# Substitutions in a minibinder against Treponema 8-oxo-dGTP diphosphatase

The target is 8-oxo-dGTP diphosphatase from Treponema.

Target sequence: MKQSVVGIVFLDNKFLLGLRKNEGKIGGFWEFPGGKCEGNETHTQALQREYLEELEIAIEVGKFIGKNTFDNGRYLFELFAYEVFLPENAKLECNEHQRFSWFSFSDLQTLHLVPSDKLFLSQLREFYNLK

Starting binder sequence: SIHYFDRYMDEEEGEGEEGLTPEARRLKAILRVYQAILRALARQFKAARKAGDEEGMRIVKDQMRAVLIPYYAVRAEFRPVMEEIMAAEEAANQ

A model of the two together, with the target as the first chain:
Amino acid sequence: MKQSVVGIVFLDNKFLLGLRKNEGKIGGFWEFPGGKCEGNETHTQALQREYLEELEIAIEVGKFIGKNTFDNGRYLFELFAYEVFLPENAKLECNEHQRFSWFSFSDLQTLHLVPSDKLFLSQLREFYNLK
Amino acid sequence: SIHYFDRYMDEEEGEGEEGLTPEARRLKAILRVYQAILRALARQFKAARKAGDEEGMRIVKDQMRAVLIPYYAVRAEFRPVMEEIMAAEEAANQ
């Protein structure tokens, strides 16, 4: 089964999300930055590479948050979420996204999130102890 | 959050060098070289993407993976060295 990873950056009670470019089935949806695991990458290695590609930053990967299986209509894939810590004063490049923004947990409830990422909301509430 | 790396790697003043053991200074120097290489690779990937150069993107991505592995290995070696230094400084201030 194909594996993908997403990084959860949580700072000052807000989550970092990127707005996907306006193309494809989920164009214009918000997502947690990440991508497919390639070759023999570990989840940590995949996240380190994806953040370098997409945002041009070197990150630290923290604790495992949760796993979900998602059917995108063509195949099933596993999606894994991990804590990600940005360097101080990080400047985020938008190499794959239109822009990045910070959202509270309550904002996530009404945000146009990529459907697979919505599956993490209950796990994020539990992991970060949110109401 | 991991504060030791940001504090000691991104500072331009001598404060980041003061109190470091020879081992910590050596690892920091190695990490700075890797950081420069990774920044250059990220810029090359961006340029290849803008040009629609799929072969170039593939080549640079392979290079990123090859460099990221030793970079994070050294970073993992640096962490306990710096934690020991910080713990010794904390004890000396009590």
């Amino acid at each position: 089964m194909k594996q993908s990873v997403v990084g959860i950056v949580f700072l000052d009670n807000k989550f970092l999300l990127g707005l996907r470019k306006n193309e494809g089935k989920i164009g214009g949806f918000w997502e947690f930055p990440g991508g497919k695991c390639e070759g023999n990458e570990t989840h940590t290695q995949a996240l380190q590479r994806e953040y370098l590609e997409e945002l041009e930053i070197a990150i630290e990967v923290g604790k495992f948050i949760g796993k979900n299986t998602f059917d995108n209509g063509r195949y099933l894939f596993e999606l894994f979420a991990y804590e990600v810590f940005l360097p101080e004063n990080a400047k985020l490049e938008c190499n794959e996204h239109q822009r990045f923004s910070w959202f509270s947990f309550s904002d996530l409830q009404t945000l146009h999130l990529v459907p697979s990422d919505k599956l993490f909301l209950s796990q994020l509430r539990e992991f970060y102890n949110l109401k | 959050s991991i504060h030791y790396f940001d504090r000691y790697m991104d500072e331009e003043e001598g404060e980041g060098e003061e109190g470091l053991t020879p081992e910590a200074r050596r690892l920091k120097a190695i990490l700075r070289v890797y950081q420069a290489i990774l920044r250059a690779l990220a810029r090359q990937f961006k340029a290849a993407r803008k040009a629609g150069d799929e072969e170039g993107m593939r080549i640079v991505k392979d290079q990123m993976r090859a460099v990221l592995i030793p970079y994070y290995a050294v970073r993992a070696e640096f962490r306990p060295v710096m934690e020991e230094i910080m713990a010794a400084e904390e004890a000396a201030n009590q």

All structures and binding effects described here are computed predictions, not laboratory measurements.

## Round 1: D6→N

The binder's D6, in helix 1, rests against target P87 and E88 and hydrogen-bonds to the E88 backbone. With D6→N in place, the binder is predicted to bind worse than the starting design, which stays in the lead.

N6 bonds to the backbone of target F85 instead, and binder R49 and L68 lose contacts with target N95 and L52, respectively. The new interactions probably do not repay those losses.

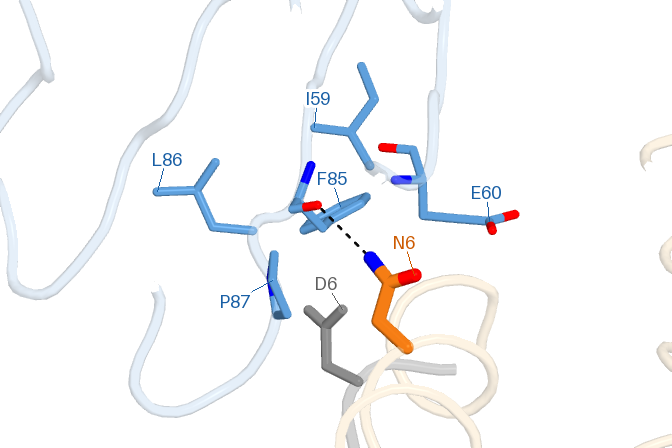
D6→N near target F85, L86 and P87, with the old binder laid onto the new pose, the old side chain in gray, the new one in orange and target residues in blue. Throughout, dashed lines are the polar contacts of just the one model drawn; the text goes by what most predictions agree on, which may be fewer bonds.

## Round 2: R65→G

In helix 3, binder R65 forms a salt bridge with target E38 and lies against target E41 and the like-charged R49. In the model, the R65→G variant looks like a far worse binder than the starting design, and it is dropped.

The variant cannot be placed reliably on the target, so its contacts are unknown. Glycine removes the side chain and makes the backbone more flexible, which may destabilize this interface helix.

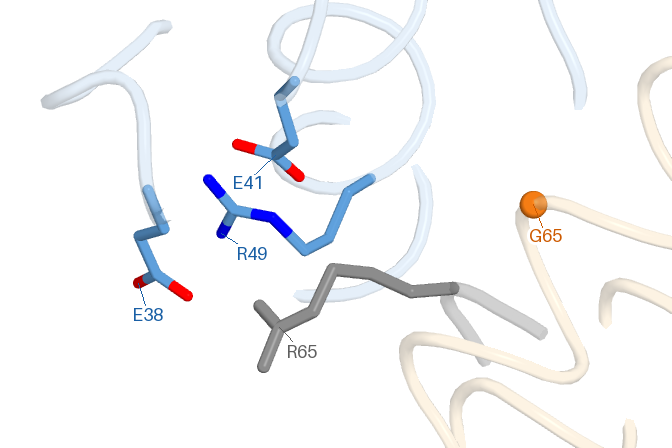
R65→G with target E38, E41 and R49.

## Round 3: Y72→N

Binder Y72, also in helix 3, leans on target Q48 and I59 and hydrogen-bonds to the I59 backbone. The predicted effect of Y72→N on binding is an improvement, making this the best design so far.

N72 hydrogen-bonds to target Q48, and the pose shifts. Binder H3 now meets target F85 and binder K46 bonds to target N95, while binder D6 loses its bond to target E88. The smaller side chain may let the whole binder settle more favorably.

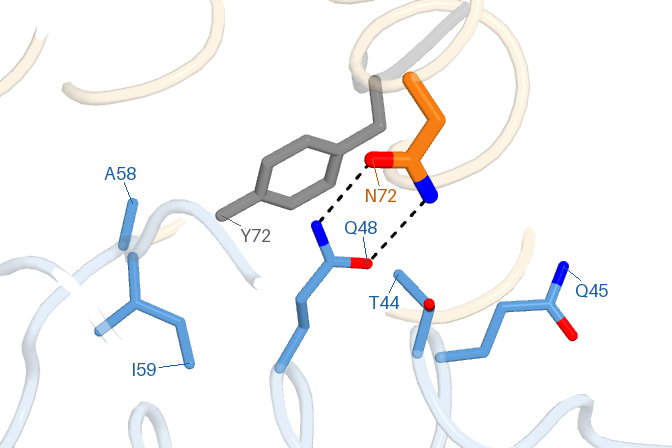
Y72→N with target Q45, Q48 and I59.

## Round 4: D10→S

The binder's loop residue D10 sits near another negative charge, target E88. According to the structural model, D10→S leaves binding about the same, so D10 stays.

S10 only grazes target P87, E88 and N89. Removing the charge brings no clear benefit, suggesting that any repulsion here is mild.

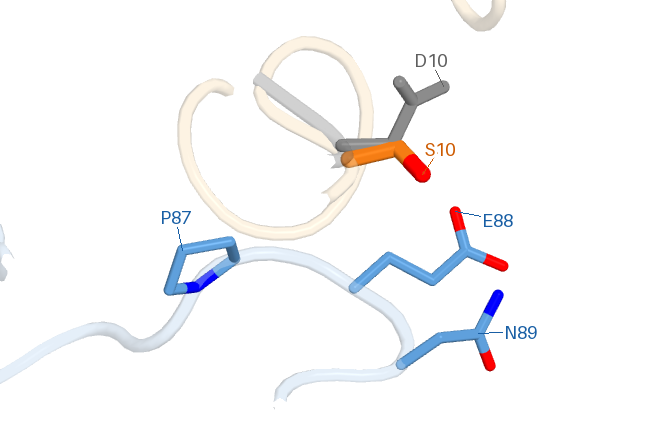
D10→S with target P87, E88 and N89.

## Round 5: Y71→W

Binder Y71, in helix 3, hydrogen-bonds to the backbone of target I59. With Y71→W, the binder is expected to bind about as well as the best design so far, which keeps its place.

W71 gives up the bond and lies against target A58. The nonpolar contact may compensate for the polar one.

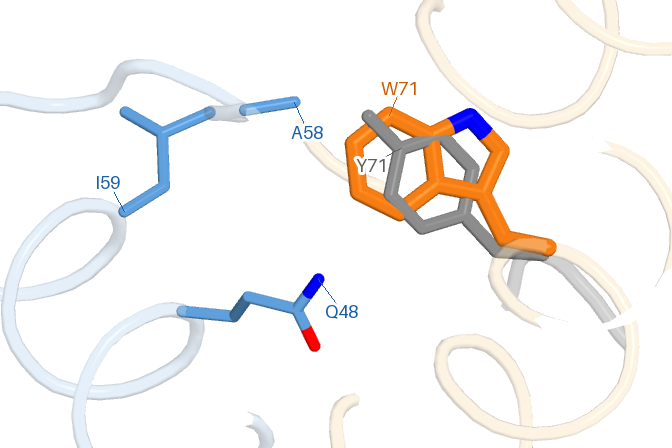
Y71→W with target Q48, A58 and I59.

## Round 6: R43→K

In helix 2, binder R43 hardly reaches target E56. The modelled R43→K variant looks neither better nor worse than the best design so far and is set aside.

K43 does form a salt bridge with E56. Such pairs often gain little, because both charges must give up favorable interactions with water, and that may apply here.

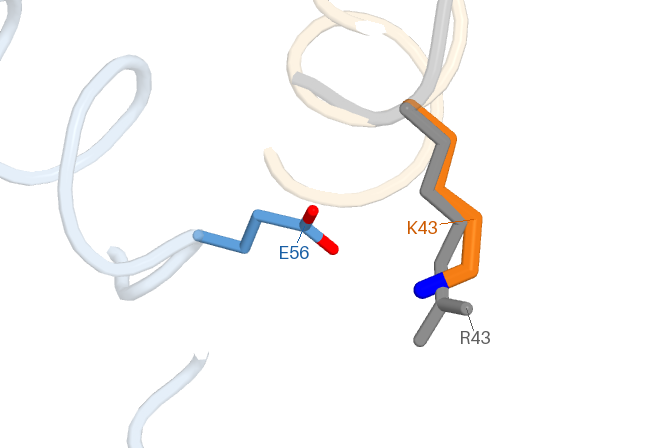
R43→K with target E56.

## Round 7: F45→W

Binder F45, in helix 2, rests on target E53. The computed effect of F45→W on binding is neutral, so F45 remains.

W45 rests on the same glutamate. The larger ring finds no additional partner, which may be why its extra surface does not help.

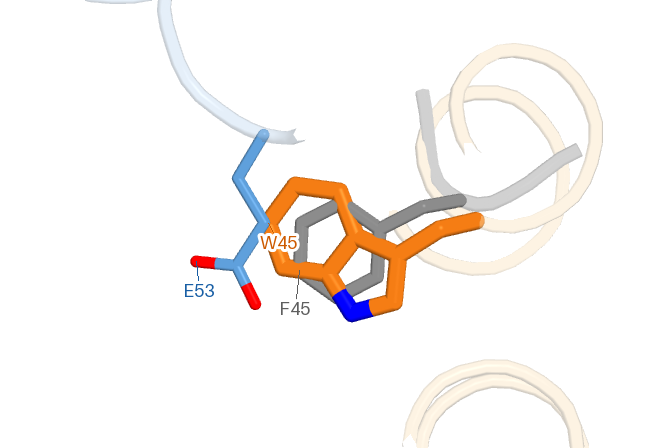
F45→W with target E53.

## Round 8: A42→V

The methyl group of binder A42, in helix 2, tucks against target L52 and E56. According to the model, A42→V sharply decreases binding, and it is discarded.

V42 touches the same residues, but nearby binder K46 loses its hold on target N95 and meets target E56. The branched valine is probably too bulky for this close approach, and it also suits a helix less well than alanine.

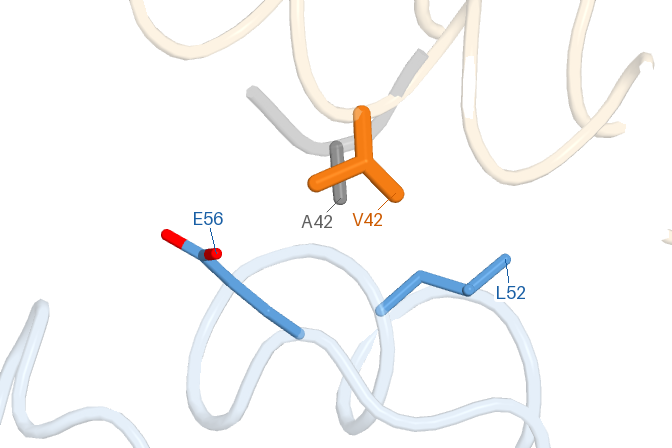
A42→V with target L52 and E56.

## Round 9: F45→V

This substitution replaces the ring of binder F45, which lies on target E53, with a small branched side chain. With F45→V, predicted binding matches the best design so far, and F45 is retained.

V45 still reaches E53, and binder R49 gains a salt bridge to that glutamate. An aromatic ring appears unnecessary here.

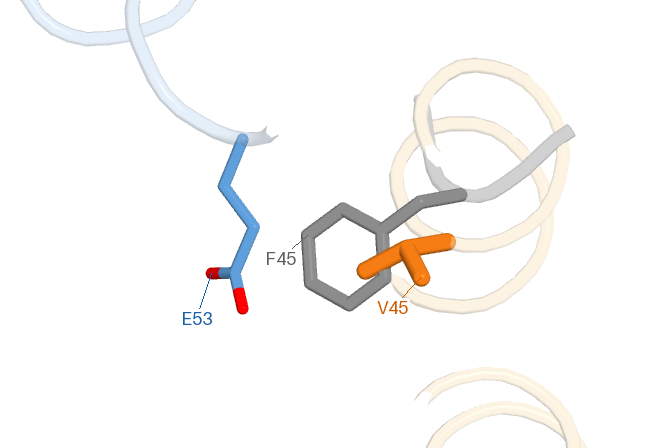
F45→V with target E53.

## Round 10: R75→L

Binder R75, in helix 3, lies along target E60 and forms a salt bridge with it. In the prediction, the R75→L variant looks like a better binder, so the substitution joins Y72→N in the best design so far.

L75 stays against E60 without the charge pairing. Binder Y4 also meets E60, and binder M9 makes a backbone hydrogen bond with target E88. Leucine may supply the useful packing with less flexibility to lose, while leaving room for helix 1.

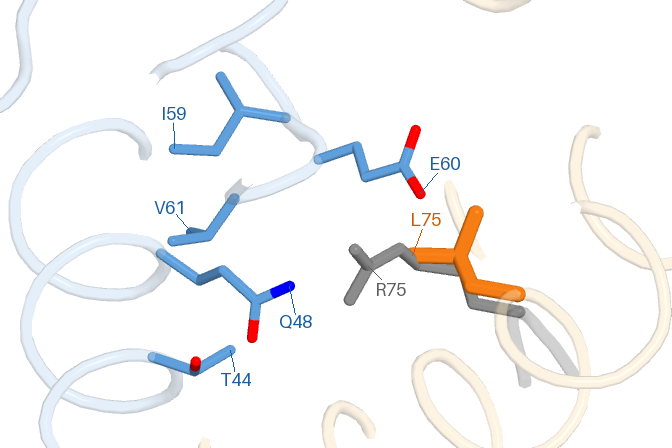
R75→L with target Q48, I59, E60 and V61.

## Round 11: R65→T

Binder R65 now forms salt bridges with target E38 and E41, still close to the positive target R49. Judged against the best design so far, the predicted effect of R65→T is neutral, and it is not carried forward.

T65 only brushes target E41 and Q45, so the salt bridges seem dispensable, perhaps because repulsion from target R49 offsets them. This points to the backbone as glycine's problem in round 2, although that substitution was made on a different design.

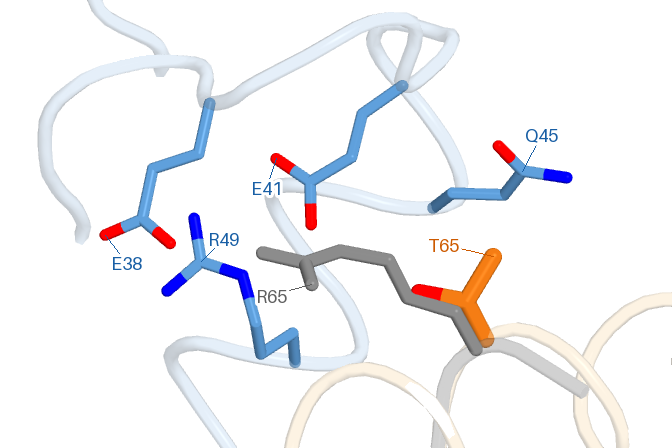
R65→T with target E38, E41, Q45 and R49.

## Round 12: R49→K

The binder's own R49, in helix 2, pairs with target E96. The model has R49→K leaving binding essentially unaffected, so the arginine stays.

K49 keeps the salt bridge, suggesting that either positive side chain can do this job.

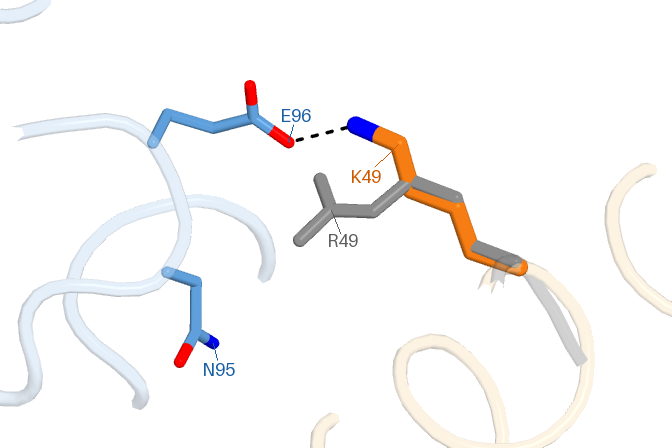
Binder R49→K with target N95 and E96.

## Round 13: H3→N

Binder H3, in the N-terminal loop, sits against target F85. With H3→N, the binder is predicted to bind much as before, and H3 is kept.

N3 touches F85 too. This contact apparently does not depend on the histidine ring.

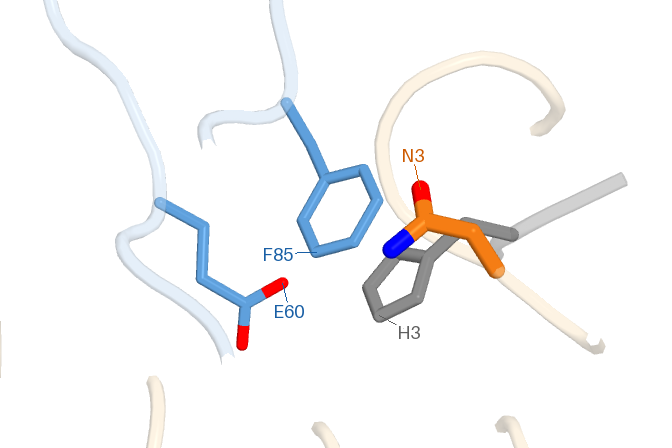
H3→N with target E60 and F85.

## Round 14: Y71→R

Binder Y71 still hydrogen-bonds to the backbone of target I59. The Y71→R variant looks level with the best design so far in predicted binding and is not adopted.

R71 preserves that bond, while binder K46 and K61 gain salt bridges to target E93 and E53, respectively. Binder Y4 loses its contact with target E60, so the gains and losses may cancel.

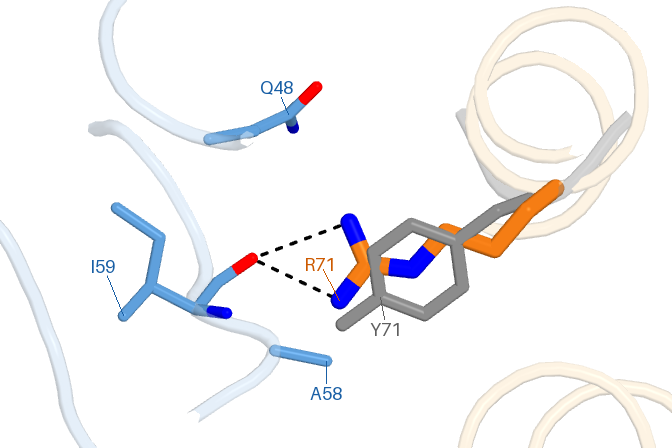
Y71→R with target Q48, A58 and I59.

## Round 15: A42→G

This substitution removes the methyl group that binder A42 holds against target L52 and E56. The computed effect of A42→G on binding is neutral, and alanine remains.

G42 makes only faint contact with either residue. Taken with the valine result, this suggests that staying small matters more here than the methyl's own contact.

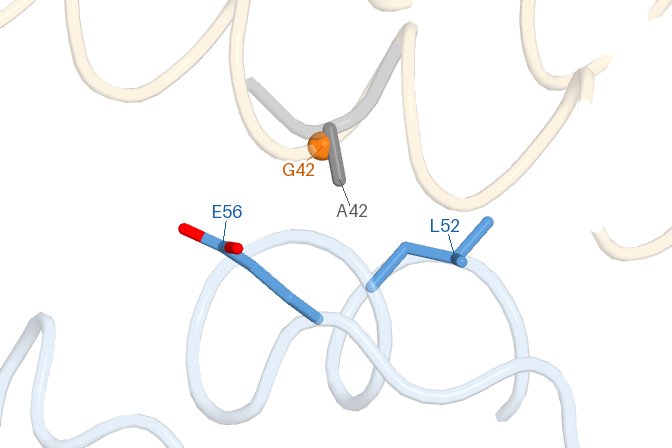
A42→G with target L52 and E56.

## Round 16: D6→T

In the current pose, binder D6 only skims target L11, F85, L86 and E88. According to the structural model, D6→T increases binding, and it joins Y72→N and R75→L in the best design so far.

T6 hydrogen-bonds to the backbone of target L86 and nestles against E88. It also makes a backbone-to-backbone bond with E88, replacing the one from binder M9, and binder D10 gains a bond to target N89. Asparagine also removed the charge, on the starting design, yet fared worse, so threonine's shape and hydroxyl placement are the likelier explanation.

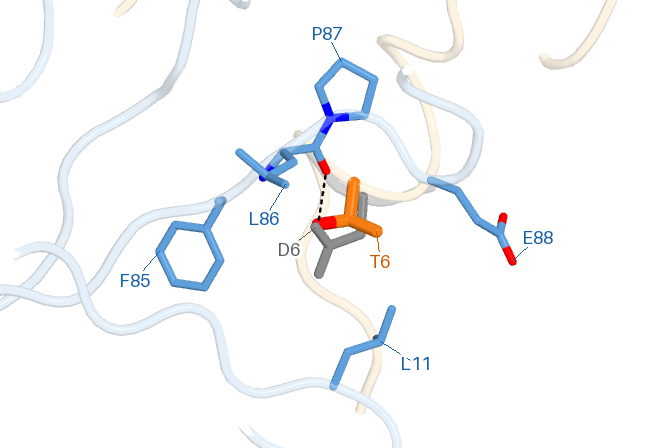
D6→T with target F85, L86, P87 and E88.

## Round 17: Q35→N

Binder Q35, in helix 2, lies against target A58. With Q35→N, expected binding is about equal to that of the best design so far, so Q35 stays.

The shorter N35 scarcely reaches A58, which suggests that this contact contributes little.

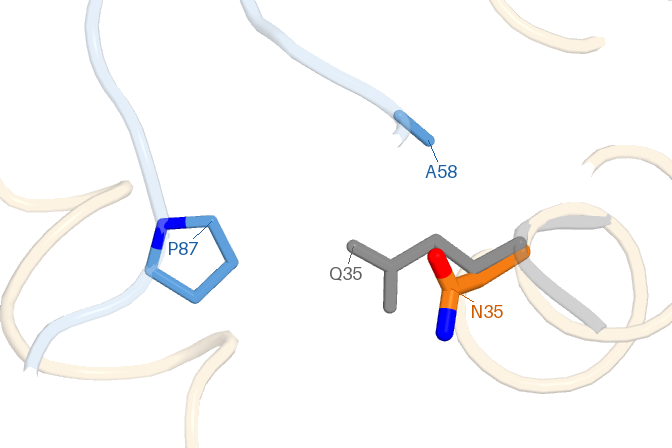
Q35→N with target A58 and P87.

## Round 18: R39→K

Binder R39, a turn further along helix 2, makes only glancing contact with target L52 and E56. The modelled R39→K variant looks like neither a stronger nor a weaker binder and is set aside.

K39 is just as loosely engaged. With the charge preserved and so little contact, the target probably sees little difference.

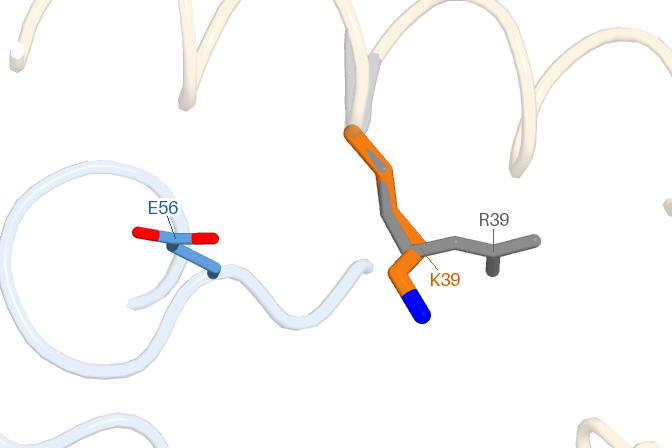
R39→K with target E56.

## Round 19: M82→A

Binder M82, in helix 3, has no consistent contact with the target. The predicted effect of M82→A on binding is neutral, and methionine is retained.

A82 does not engage the target either, so the position probably lies outside the interface.

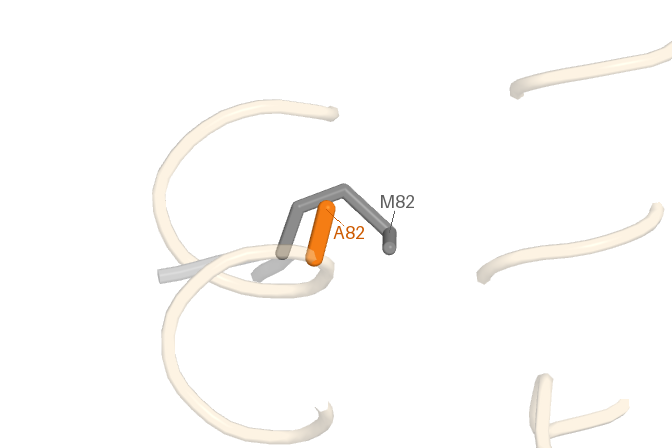
M82→A, with no target residue close enough to be drawn.

## The final design: D6→T, Y72→N and R75→L

The best design overall carries these three substitutions. It is predicted to bind far better than the starting design, and its interface is modelled with confidence.

Final binder sequence: SIHYFTRYMDEEEGEGEEGLTPEARRLKAILRVYQAILRALARQFKAARKAGDEEGMRIVKDQMRAVLIPYNAVLAEFRPVMEEIMAAEEAANQ

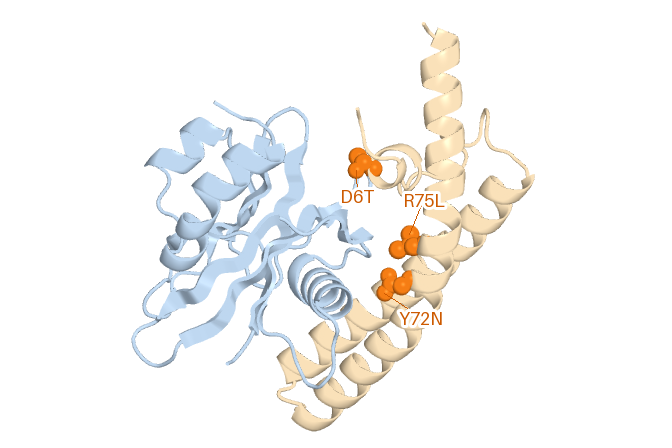
The final complex, with the target in pale blue, the binder in pale orange and the side chains from D6→T, Y72→N and R75→L as orange spheres.

## What this target wants from a binder

On binder helix 3, the predictions favor a compact polar asparagine at position 72, bonding to target Q48, and a leucine at 75, lying against target E60. Binder Y4 and R79 supply that glutamate's polar partners. On helix 1, they favor threonine at position 6, which engages the target backbone at L86 and E88. On helix 2, position 42 does best with alanine or glycine facing target L52 and E56.

Binder F5, L38, M64 and L68 provide further nonpolar packing in the final model, though none was varied. Other positions are forgiving: 45 accepts phenylalanine, tryptophan or valine, 71 accepts tyrosine, tryptophan or arginine, and 49 accepts arginine or lysine opposite target E96.

The predictions argue against valine's bulk at binder position 42 and, at least on the starting design, glycine at 65 and asparagine at 6. Although this site is rich in glutamates, variants with extra salt bridges bring no clear predicted gain. The predictions instead favor close fit and well-placed hydrogen bonds.